Client: One phenylalanine in a loop of the target stands out, because both the helix and the last strand of the binder press against it. The target is an SMI1/KNR4 family protein, possibly only one domain of it, and the binder is a small designed protein of 81 residues. Here are the two sequences.
Target: MNYEFVVKEIFNDLELFMCFKDEYKMLSNIFNISALNYDNKEEWLNSINDTLEGKLENGNFGVQTGFGADVGKEKTIIYCDFTDEEFEISTEKFKELSEIWFEKLEDFYKTKSTY
Starting binder: GDKKLYITRDGRERALVSHIDKKGEELIFNFDLTDKKPVQRVWVLLIVDGQKFPFEVEVEPSEITLDNIEDIVEDLIKKIQ

Backbone model:
Amino acid sequence: MNYEFVVKEIFNDLELFMCFKDEYKMLSNIFNISALNYDNKEEWLNSINDTLEGKLENGNFGVQTGFGADVGKEKTIIYCDFTDEEFEISTEKFKELSEIWFEKLEDFYKTKSTY
Amino acid sequence: GDKKLYITRDGRERALVSHIDKKGEELIFNFDLTDKKPVQRVWVLLIVDGQKFPFEVEVEPSEITLDNIEDIVEDLIKKIQ
Repeated sequence: MNYEFVVKEIFNDLELFMCFKDEYKMLSNIFNISALNYDNKEEWLNSINDTLEGKLENGNFGVQTGFGADVGKEKTIIYCDFTDEEFEISTEKFKELSEIWFEKLEDFYKTKSTY
Repeated sequence: GDKKLYITRDGRERALVSHIDKKGEELIFNFDLTDKKPVQRVWVLLIVDGQKFPFEVEVEPSEITLDNIEDIVEDLIKKIQ
């Protein structure tokens, strides 16, 4: 699975993105500041963990840009509300990527605030 | 640009307006019409060589309707250049 972190200037502000290629590119619509930020980190990770542990039958996260994730015990479906496009990934891998994203996001804001 | 209306899985009414320049770079503007209140932020999807860069843009507060949405997009495109 190929991804890279991209910092892009948008309207004189720096934004962090996690950019995926090929069949994984729908994940890019989830791993960005507009979808996943400090305000929703705990809820996001707890819902994934609770689903994996069987405490929750499934989790669902809608994103303001029209994308979202349906989290099941074994499989997670990334979807788009304005197309019929879907992408399936294992929930364990989705958890791993989510943790990588929030770790990078925290480092990004620490570095940005020292400028 | 094309205008598309849709309803999210949680019942929000949304409008998409797309703009494609001659280089093939696409901007998709996403407006939430559900609350009928002055909108301060618009969600934008920038597509460059198949890569998607979602972000939000602050706008002058205005009541967004199907009648004025394309004028708002036109103003935003001028600011993005």
What holds them together at the outset?

Consultant: That phenylalanine is the target's Phe11, touched by the binder's Val57, Lys79 and Ile80. Further along strand 5, the binder's Phe53 sits among the target's Val6, Lys8, Phe17 and Cys19. At the other end, the binder's Tyr6 and Leu16 lie against the target's Phe82, while the binder's Arg9 forms salt bridges with the target's Asp70, Asp81 and Glu86. No experiment supports any of this: the structures and the binding outcomes are all computed. The starting design is the first reference, and a mutant replaces it only if it is predicted to bind better.

Client: Tell me whether proline 54 to methionine, in strand 5, leaves the binder binding the target better or worse than the reference.

Consultant: Worse, by prediction. Pro54 rests against the target's Phe17 and Asn32. For Met54 the model gives no dependable placement, so its contacts can't be read. Both side chains are nonpolar, and nothing visible explains the drop. The reference stays as it is.

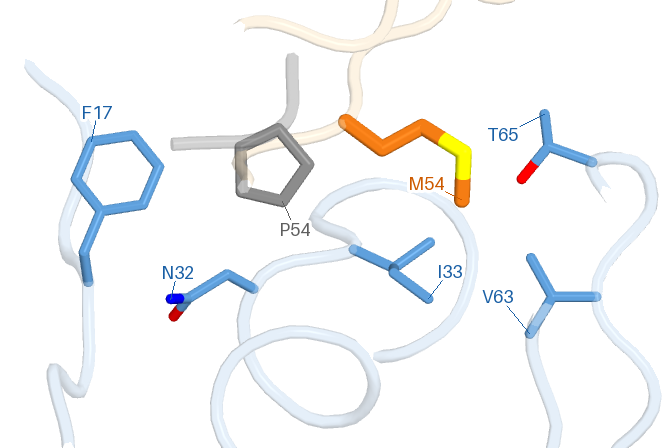
Proline 54 to methionine, with the old side chain gray, the new one orange and target residues, including Phe17 and Asn32, blue. Here and below, any dashes link polar atoms that lie close in one sampled model; the text counts only contacts that most of the models share.

Client: Would the lysine 4 to isoleucine mutant, changed in strand 1, be a stronger or a weaker candidate for binding?

Consultant: Much weaker, according to the model. The side chain of Lys4 hydrogen-bonds to the backbone of the target's Phe82. The pose with Ile4 is not reliable enough to read, but a hydrocarbon side chain cannot make that bond, which probably contributes to the loss. Lysine stays in the reference.

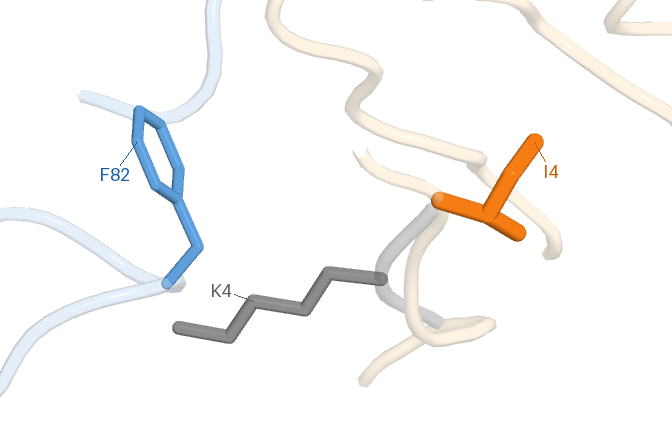
Lysine 4 to isoleucine near the target's Phe82, with the mutant laid onto the reference's pose.

Client: Is isoleucine 80 to phenylalanine, in the helix, expected to enhance affinity or reduce it?

Consultant: Neither; the prediction is about level. Ile80 packs against the target's Phe11, and Phe80 does the same. One nonpolar side chain replaces another on an aromatic partner, which may be why little changes. With no gain, the reference keeps isoleucine.

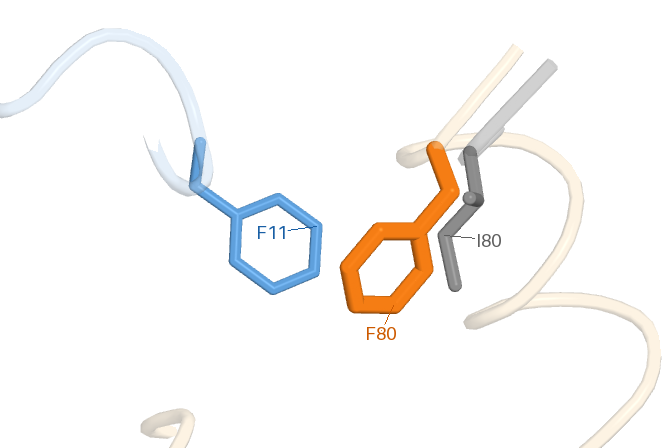
Isoleucine 80 to phenylalanine beside the target's Phe11.

Client: Describe the change in predicted affinity when threonine 8 to tyrosine, in strand 1, is combined with tryptophan 43 to histidine, in strand 4.

Consultant: Predicted affinity falls. In the reference, Thr8 touches the target's Asp81, and Trp43 covers Ser34, Gln64 and Thr65. The mutant's placement is too uncertain to show what Tyr8 or His43 does instead. The two substitutions arrive together, so neither can be blamed alone, and neither is kept.

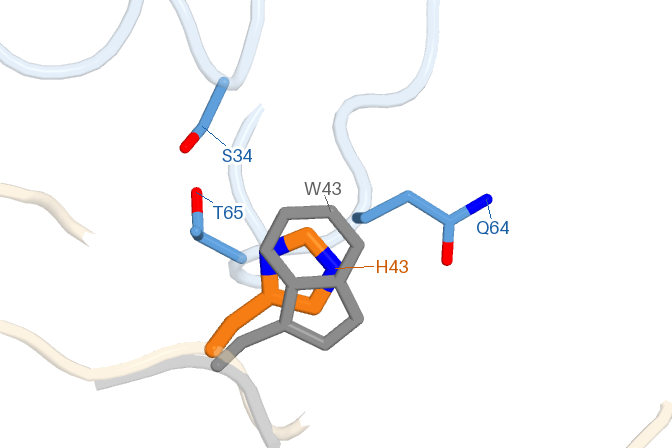
Tryptophan 43 to histidine near the target's Ser34, Gln64 and Thr65, with the mutant laid onto the reference's pose.

Client: Now take tryptophan 43 to histidine with a different partner, arginine 14 to histidine in strand 2. Does that pair bind better or worse than the reference?

Consultant: Better, the model predicts. Arg14 makes hydrogen bonds to the target's Gln64, both to its side chain and to its backbone; His14 has only a marginal contact there. His43 keeps Thr65 but gives up Ser34 and Gln64. Elsewhere, the binder's Glu56 gains a hydrogen bond to Ser34. On balance more contact is lost than gained, so the contacts don't account for the improvement, and the credit belongs to the pair. Both histidines enter the reference.

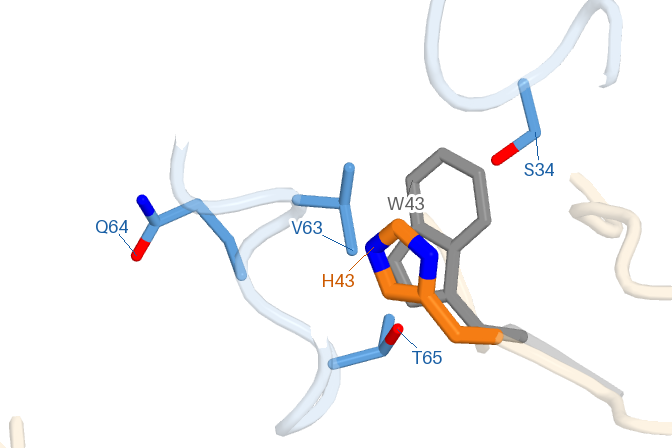
Tryptophan 43 to histidine, with the target's Ser34, Gln64 and Thr65 among the residues drawn.

Client: Would a mutant with leucine 16 to valine, in strand 2, and phenylalanine 53 to glutamate, in strand 5, be a stronger or a weaker candidate?

Consultant: Far weaker, on the computed ranking. Leu16 packs on the target's Phe82, and Phe53 fills the patch formed by Val6, Lys8, Phe17 and Cys19. The mutant has no trustworthy pose. A charged glutamate is a poor match for a largely nonpolar patch, which is a likely reason, though the valine could also contribute. The reference is unchanged.

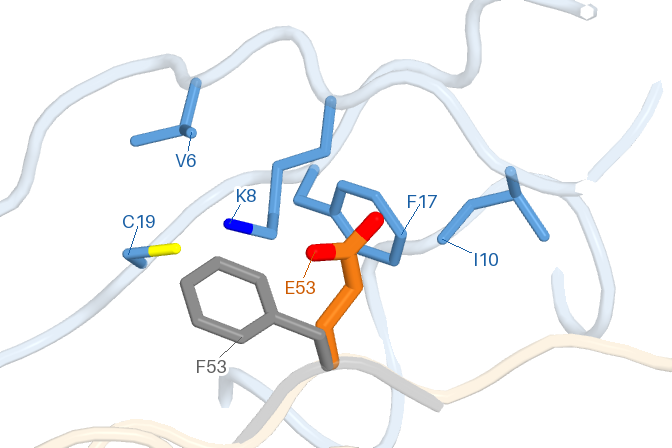
Phenylalanine 53 to glutamate near the target's Val6, Lys8, Phe17 and Cys19, with the mutant laid onto the reference's pose.

Client: Tyrosine 6 to arginine, in strand 1, together with phenylalanine 53 to histidine: affinity-enhancing or affinity-reducing?

Consultant: Expected to be strongly reducing. Tyr6 lies against the target's Gly66, Asp81 and Phe82, and Phe53 occupies the same patch as before. Again the model offers no pose worth interpreting. Both substitutions replace an aromatic side chain with a more polar one, which may cost nonpolar contact, but their shares can't be separated. Tyrosine and phenylalanine stay.

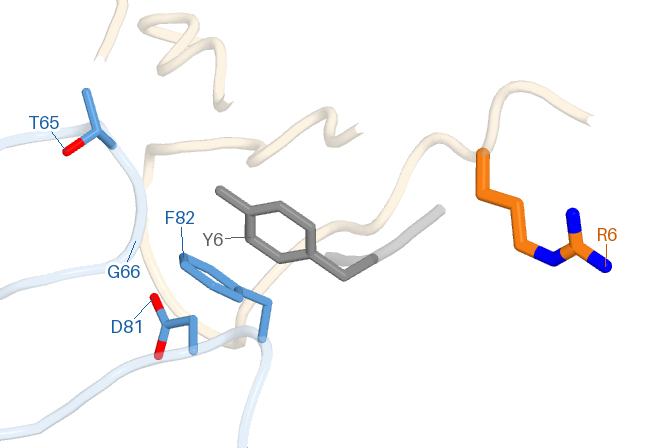
Tyrosine 6 to arginine near the target's Gly66, Asp81 and Phe82, with the mutant laid onto the reference's pose.

Client: What happens to predicted affinity with arginine 9 to asparagine, in a loop, plus isoleucine 80 to serine, in the helix?

Consultant: It falls. Arg9 has its salt bridges to the target's Asp70, Asp81 and Glu86, and it also packs on Tyr79. Asn9 keeps no lasting contact with the target. Ser80 still touches Phe11, and the binder's Phe55 now reaches Phe11 too, but Gln51 loses Cys19 and Glu56 loses Ser34. Asparagine has no charge to offer three acids, a plausible cause, although the serine is not ruled out. Neither substitution is carried forward.

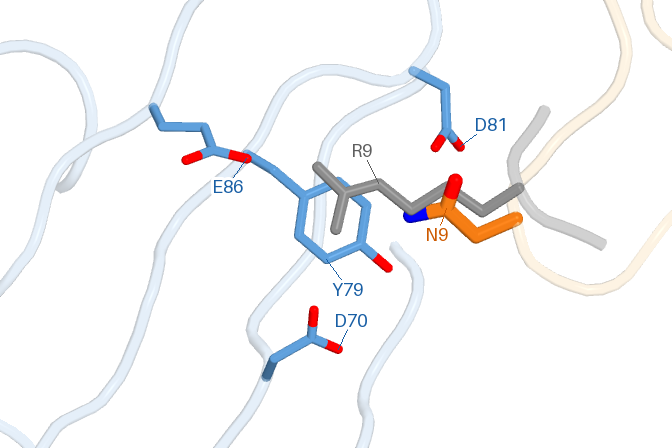
Arginine 9 to asparagine beside the target's Asp70, Tyr79, Asp81 and Glu86.

Client: Tell me whether isoleucine 80 to tryptophan, on its own, improves on the reference or falls short of it.

Consultant: It improves on it, by prediction. Ile80 touches only Phe11 on the target; Trp80 touches Phe11 and Ile10. The binder's Phe55 also gains Phe11, while Glu56 loses its hydrogen bond to Ser34. Phenylalanine at this position came out level, so the larger size of tryptophan, rather than aromaticity alone, may be what helps. Trp80 joins the reference.

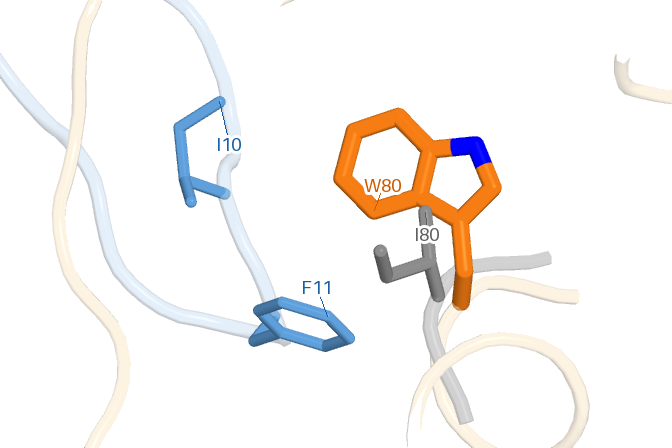
Isoleucine 80 to tryptophan beside the target's Ile10 and Phe11.

Client: Would glutamine 51 to isoleucine with lysine 52 to isoleucine, neighbors in strand 5, make a stronger or a weaker candidate?

Consultant: Stronger, it is predicted. Gln51 packs on the target's Cys19 and hydrogen-bonds to Ser28; Ile51 packs on Cys19, Lys25 and Ser28. Lys52 gives up a salt bridge with the target's Glu85, while Ile52 packs on Asn29 and Phe67 and its backbone hydrogen-bonds to Asn29 and Asn32. The pose shifts as well: Lys4 regains its bond to the backbone of Phe82, and Tyr6 picks up Thr65. Added nonpolar contact probably helps, but the pair shares the credit. Both isoleucines are now in the reference.

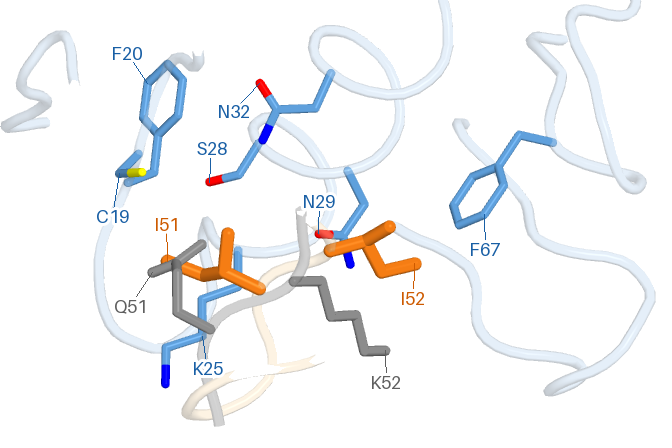
Glutamine 51 to isoleucine and lysine 52 to isoleucine, with the target's Cys19, Lys25, Ser28, Asn29 and Phe67 among the residues drawn.

Client: Is arginine 9 to isoleucine, alone, expected to enhance affinity or reduce it?

Consultant: To reduce it, and by a wide margin. In the reference, Arg9 bridges to Asp70, Asp81 and Glu86, and its backbone also hydrogen-bonds to Asp81. Ile9 turns up against Thr65 and Phe82 instead. Lys4 loses its bond to Phe82, and Tyr6 loses Thr65. An uncharged side chain can't pair with the target's acids, which is the likely reason. Arginine remains.

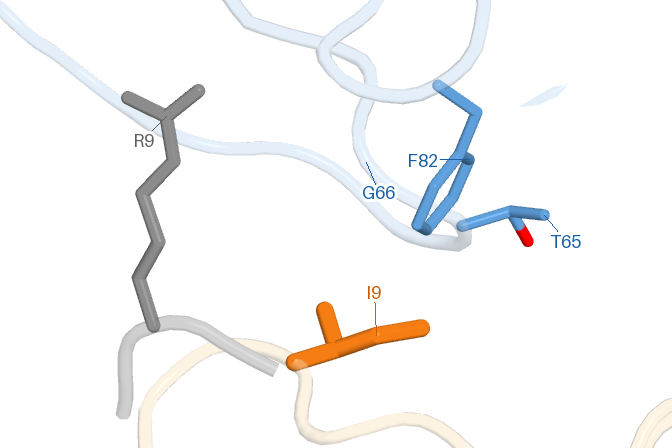
Arginine 9 to isoleucine near the target's Thr65, Gly66 and Phe82, with the old binder laid onto the new pose.

Client: Describe the effect on predicted affinity of leucine 45 to glutamine, in strand 4, with proline 54 to tryptophan, in strand 5.

Consultant: Predicted affinity drops sharply. Leu45 packs on the target's Phe82; Gln45 moves to Phe67 and a hydrogen bond with Asn29. Pro54 packs on Phe17, Asn32, Ile33 and Leu36, whereas Trp54 keeps only Ile33 and adds Phe67. The pose shifts, and the contacts of Lys4 with Phe82 and Tyr6 with Thr65 disappear. The bulk of tryptophan may not suit the site of the small proline, but the glutamine could be equally responsible. The reference keeps leucine and proline.

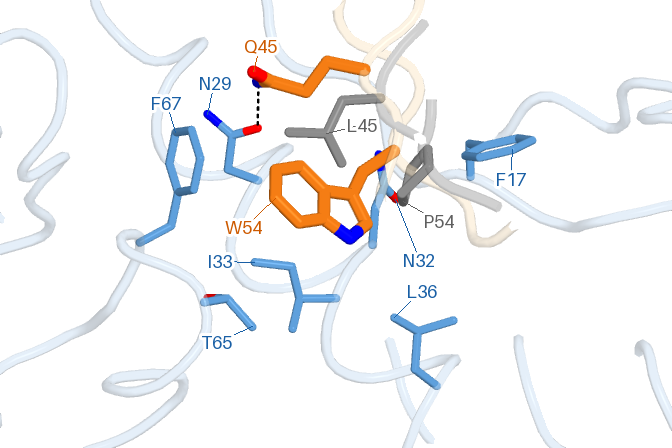
Leucine 45 to glutamine and proline 54 to tryptophan, with the target's Phe17, Asn29, Ile33 and Phe67 among the residues drawn.

Client: Does arginine 9 to valine leave the binder better or worse than the reference?

Consultant: Worse, in the model's estimate, though the drop is smaller than with isoleucine. Val9 packs on the target's Phe82 and has none of arginine's salt bridges. The binder's Ile7 gains Phe82, but Asp10 ends up close to the target's Asp81, where like charges repel, and Lys4 and Tyr6 lose the same bonds as in the isoleucine mutant. The missing positive charge is again the simplest explanation. Arginine stays.

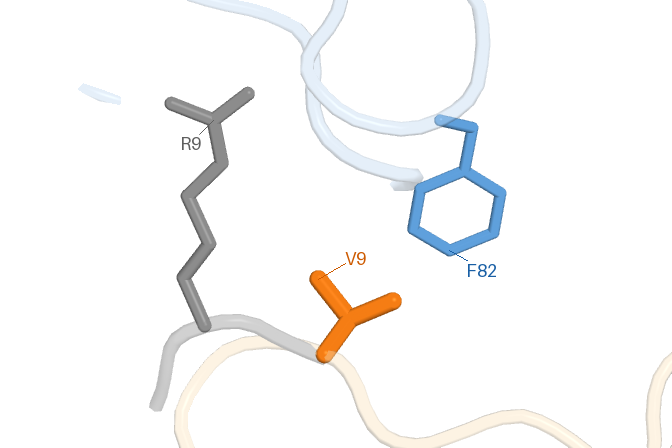
Arginine 9 to valine near the target's Phe82, with the old binder laid onto the new pose.

Client: Would histidine 14 to tyrosine with isoleucine 52 to methionine give a stronger or a weaker candidate?

Consultant: Considerably weaker, by prediction. His14 touches the target's Thr65, and Tyr14 touches Gln64, Thr65 and Phe82. Met52 keeps every contact Ile52 had. Locally, then, nothing looks worse; the visible losses are at Lys4, which gives up Phe82, and Tyr6, which gives up Thr65. Why the pair brings that about is unclear. Neither substitution is adopted.

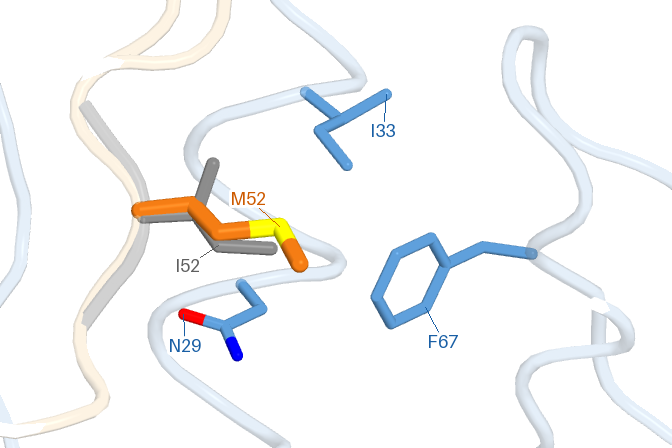
Isoleucine 52 to methionine beside the target's Asn29, Ile33 and Phe67.

Client: Arginine 9 to glycine plus valine 57 to tyrosine, at the end of strand 5: enhancing or reducing?

Consultant: Expected to be reducing. Gly9 retains the backbone hydrogen bond to the target's Asp81 but has no side chain for the salt bridges. Tyr57 packs on Phe11, just as Val57 does, and His14 loses Thr65. Losing the arginine's charge is the likelier cause, though the tyrosine is not cleared. The reference is unchanged.

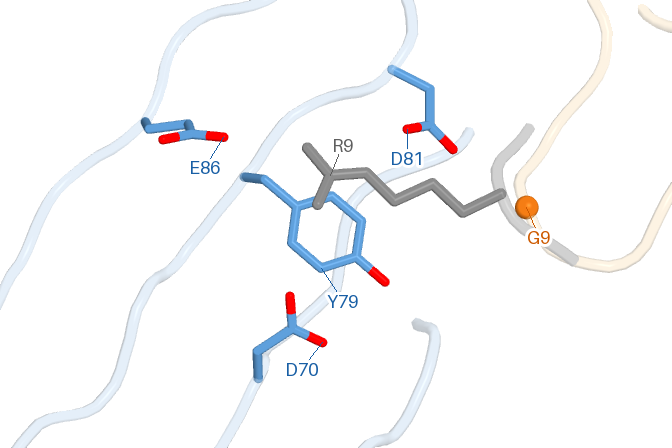
Arginine 9 to glycine beside the target's Asp70, Tyr79, Asp81 and Glu86.

Client: And how does predicted affinity respond to isoleucine 51 to glutamate with valine 57 to phenylalanine?

Consultant: It falls a long way. Ile51 packs on Cys19, Lys25 and Ser28. Glu51 loses all three; it forms a salt bridge with the target's Lys21 but sits near the target's Glu4, a like charge. Phe57 still packs on Phe11. A few contacts appear elsewhere, while Lys4 loses Phe82, Tyr6 loses Thr65 and Arg9 loses Asp70. Swapping nonpolar packing for a charge near another negative charge probably hurts, but the pair is not separated. Isoleucine and valine stay.

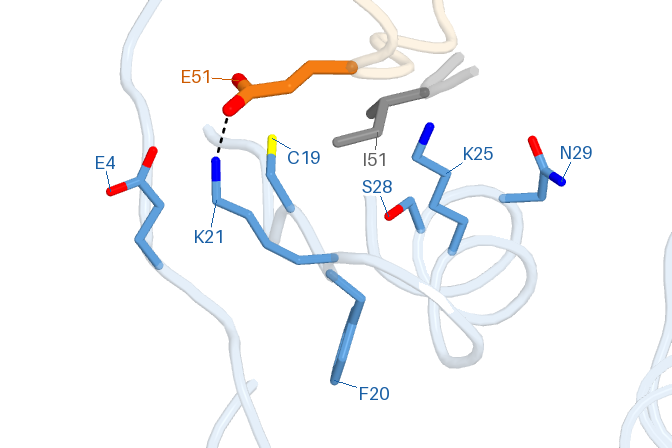
Isoleucine 51 to glutamate, with the target's Glu4, Cys19, Lys21, Lys25 and Ser28 among the residues drawn.

Client: Tell me whether asparagine 30 to alanine, in strand 3, with histidine 43 to glutamate, in strand 4, is better or worse than the reference.

Consultant: Much worse, as predicted. Asn30 packs on the target's Thr65, and Ala30 has no stable contact. His43 packs on Leu36 and Gln64 and hydrogen-bonds to Gln64; Glu43 keeps Gln64, loses Leu36 and hydrogen-bonds to Thr65 instead. The pose shifts, costing Lys4 its bond to Phe82 and Tyr6 its hold on Thr65. Alanine's smaller side chain may explain the gap at position 30, but not necessarily the whole result. Both original residues stay.

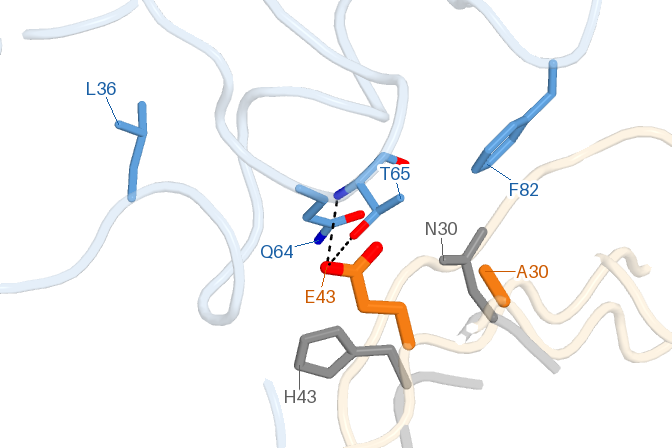
Asparagine 30 to alanine and histidine 43 to glutamate, with the target's Leu36, Gln64, Thr65 and Phe82 drawn.

Client: Would threonine 8 to arginine with glycine 50 to tyrosine, in the loop before strand 5, be a stronger or a weaker candidate?

Consultant: Far weaker, the prediction says. Thr8 packs on the target's Gly66; Arg8 instead hydrogen-bonds to the backbone of Val63. Gly50 only grazes Lys25 and Asn29, and Tyr50 makes no lasting contact at all. In the shifted pose, Tyr6 and His14 both lose Thr65, although His43 gains it. Two larger side chains may be hard to fit here, but which one matters more is unknown. The reference holds.

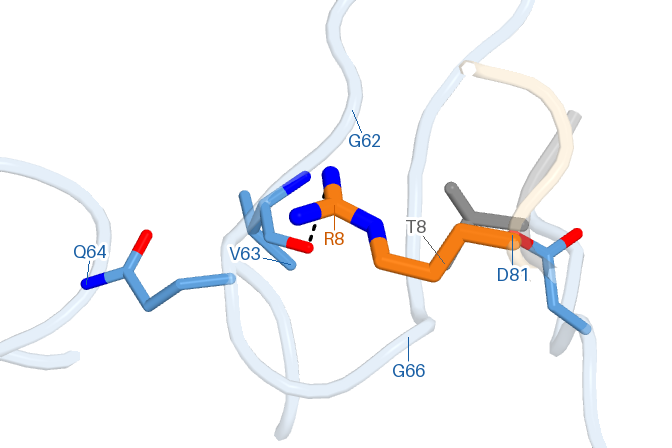
Threonine 8 to arginine, with the target's Val63, Gly66 and Asp81 among the residues drawn.

Client: Is phenylalanine 55 to aspartate, in strand 5, expected to enhance affinity or reduce it?

Consultant: Neither; the two are predicted to be about equal. Phe55 packs on the target's Ile10 and Phe11. Asp55 keeps Ile10 and hydrogen-bonds to the backbone of Phe11 and Asn12, though it sits near the like-charged Glu15. The binder's Val44 gains Phe11, and Leu46 and Phe53 gain Ile10. The new contacts may offset the lost aromatic packing. Without a gain, phenylalanine stays.

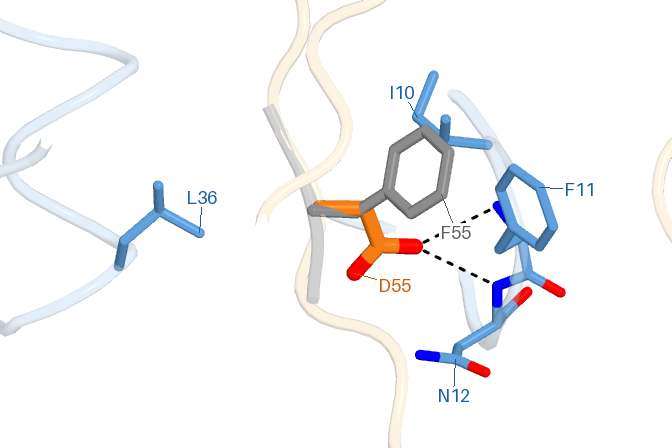
Phenylalanine 55 to aspartate beside the target's Ile10, Phe11 and Asn12.

Client: Which design stands as the best, then?

Consultant: The reference carrying arginine 14 to histidine, tryptophan 43 to histidine, isoleucine 80 to tryptophan, glutamine 51 to isoleucine and lysine 52 to isoleucine. It is predicted to bind far better than the starting design, and its modeled interface is confident. Whether it binds in reality is unknown.
Best design: GDKKLYITRDGREHALVSHIDKKGEELIFNFDLTDKKPVQRVHVLLIVDGIIFPFEVEVEPSEITLDNIEDIVEDLIKKWQ

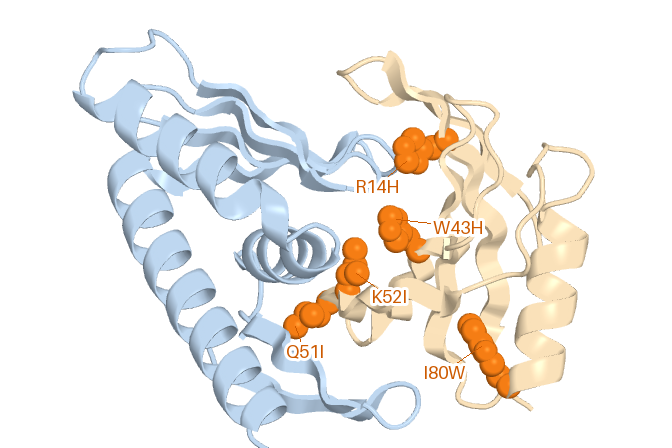
The whole complex, target pale blue and binder pale orange, with the side chains that differ from the start as orange spheres.

Client: What does this target want from a binder?

Consultant: The predictions favor a positive charge at position 9, facing the target's Asp70, Asp81 and Glu86. Isoleucine and valine each fail there alone, and asparagine and glycine fail in pairs, so arginine is the residue to protect. Position 4 favors a side chain that can hydrogen-bond to the backbone of Phe82, as lysine does; isoleucine alone is a large loss.

Strand 5 favors nonpolar side chains over most of its length. Phe53 suits the patch around Phe17 and Cys19, and both polar replacements sit in badly losing pairs. Isoleucines at 51 and 52 arrive in a winning pair, while glutamate at 51 appears in a losing one. Proline is favored at 54: methionine alone is worse, and tryptophan is in a losing pair. Position 55 is more tolerant, since aspartate comes out level.

Against Phe11, position 80 favors a large aromatic: tryptophan gains where phenylalanine only matches isoleucine. Tyr6 and Leu16, near Phe82, are best left alone, though their replacements were only tried in pairs. The same caution covers threonine at 8 and asparagine at 30. Histidines at 14 and 43 win together, but histidine 43 also appears in a losing pair, so its own value is unsettled.

What to avoid, then, is removing the charge at 9, putting acids into the nonpolar stretch at 51 and 53, and judging a substitution by its local contacts alone: several mutants keep or gain contacts where they are changed and are still predicted to bind worse.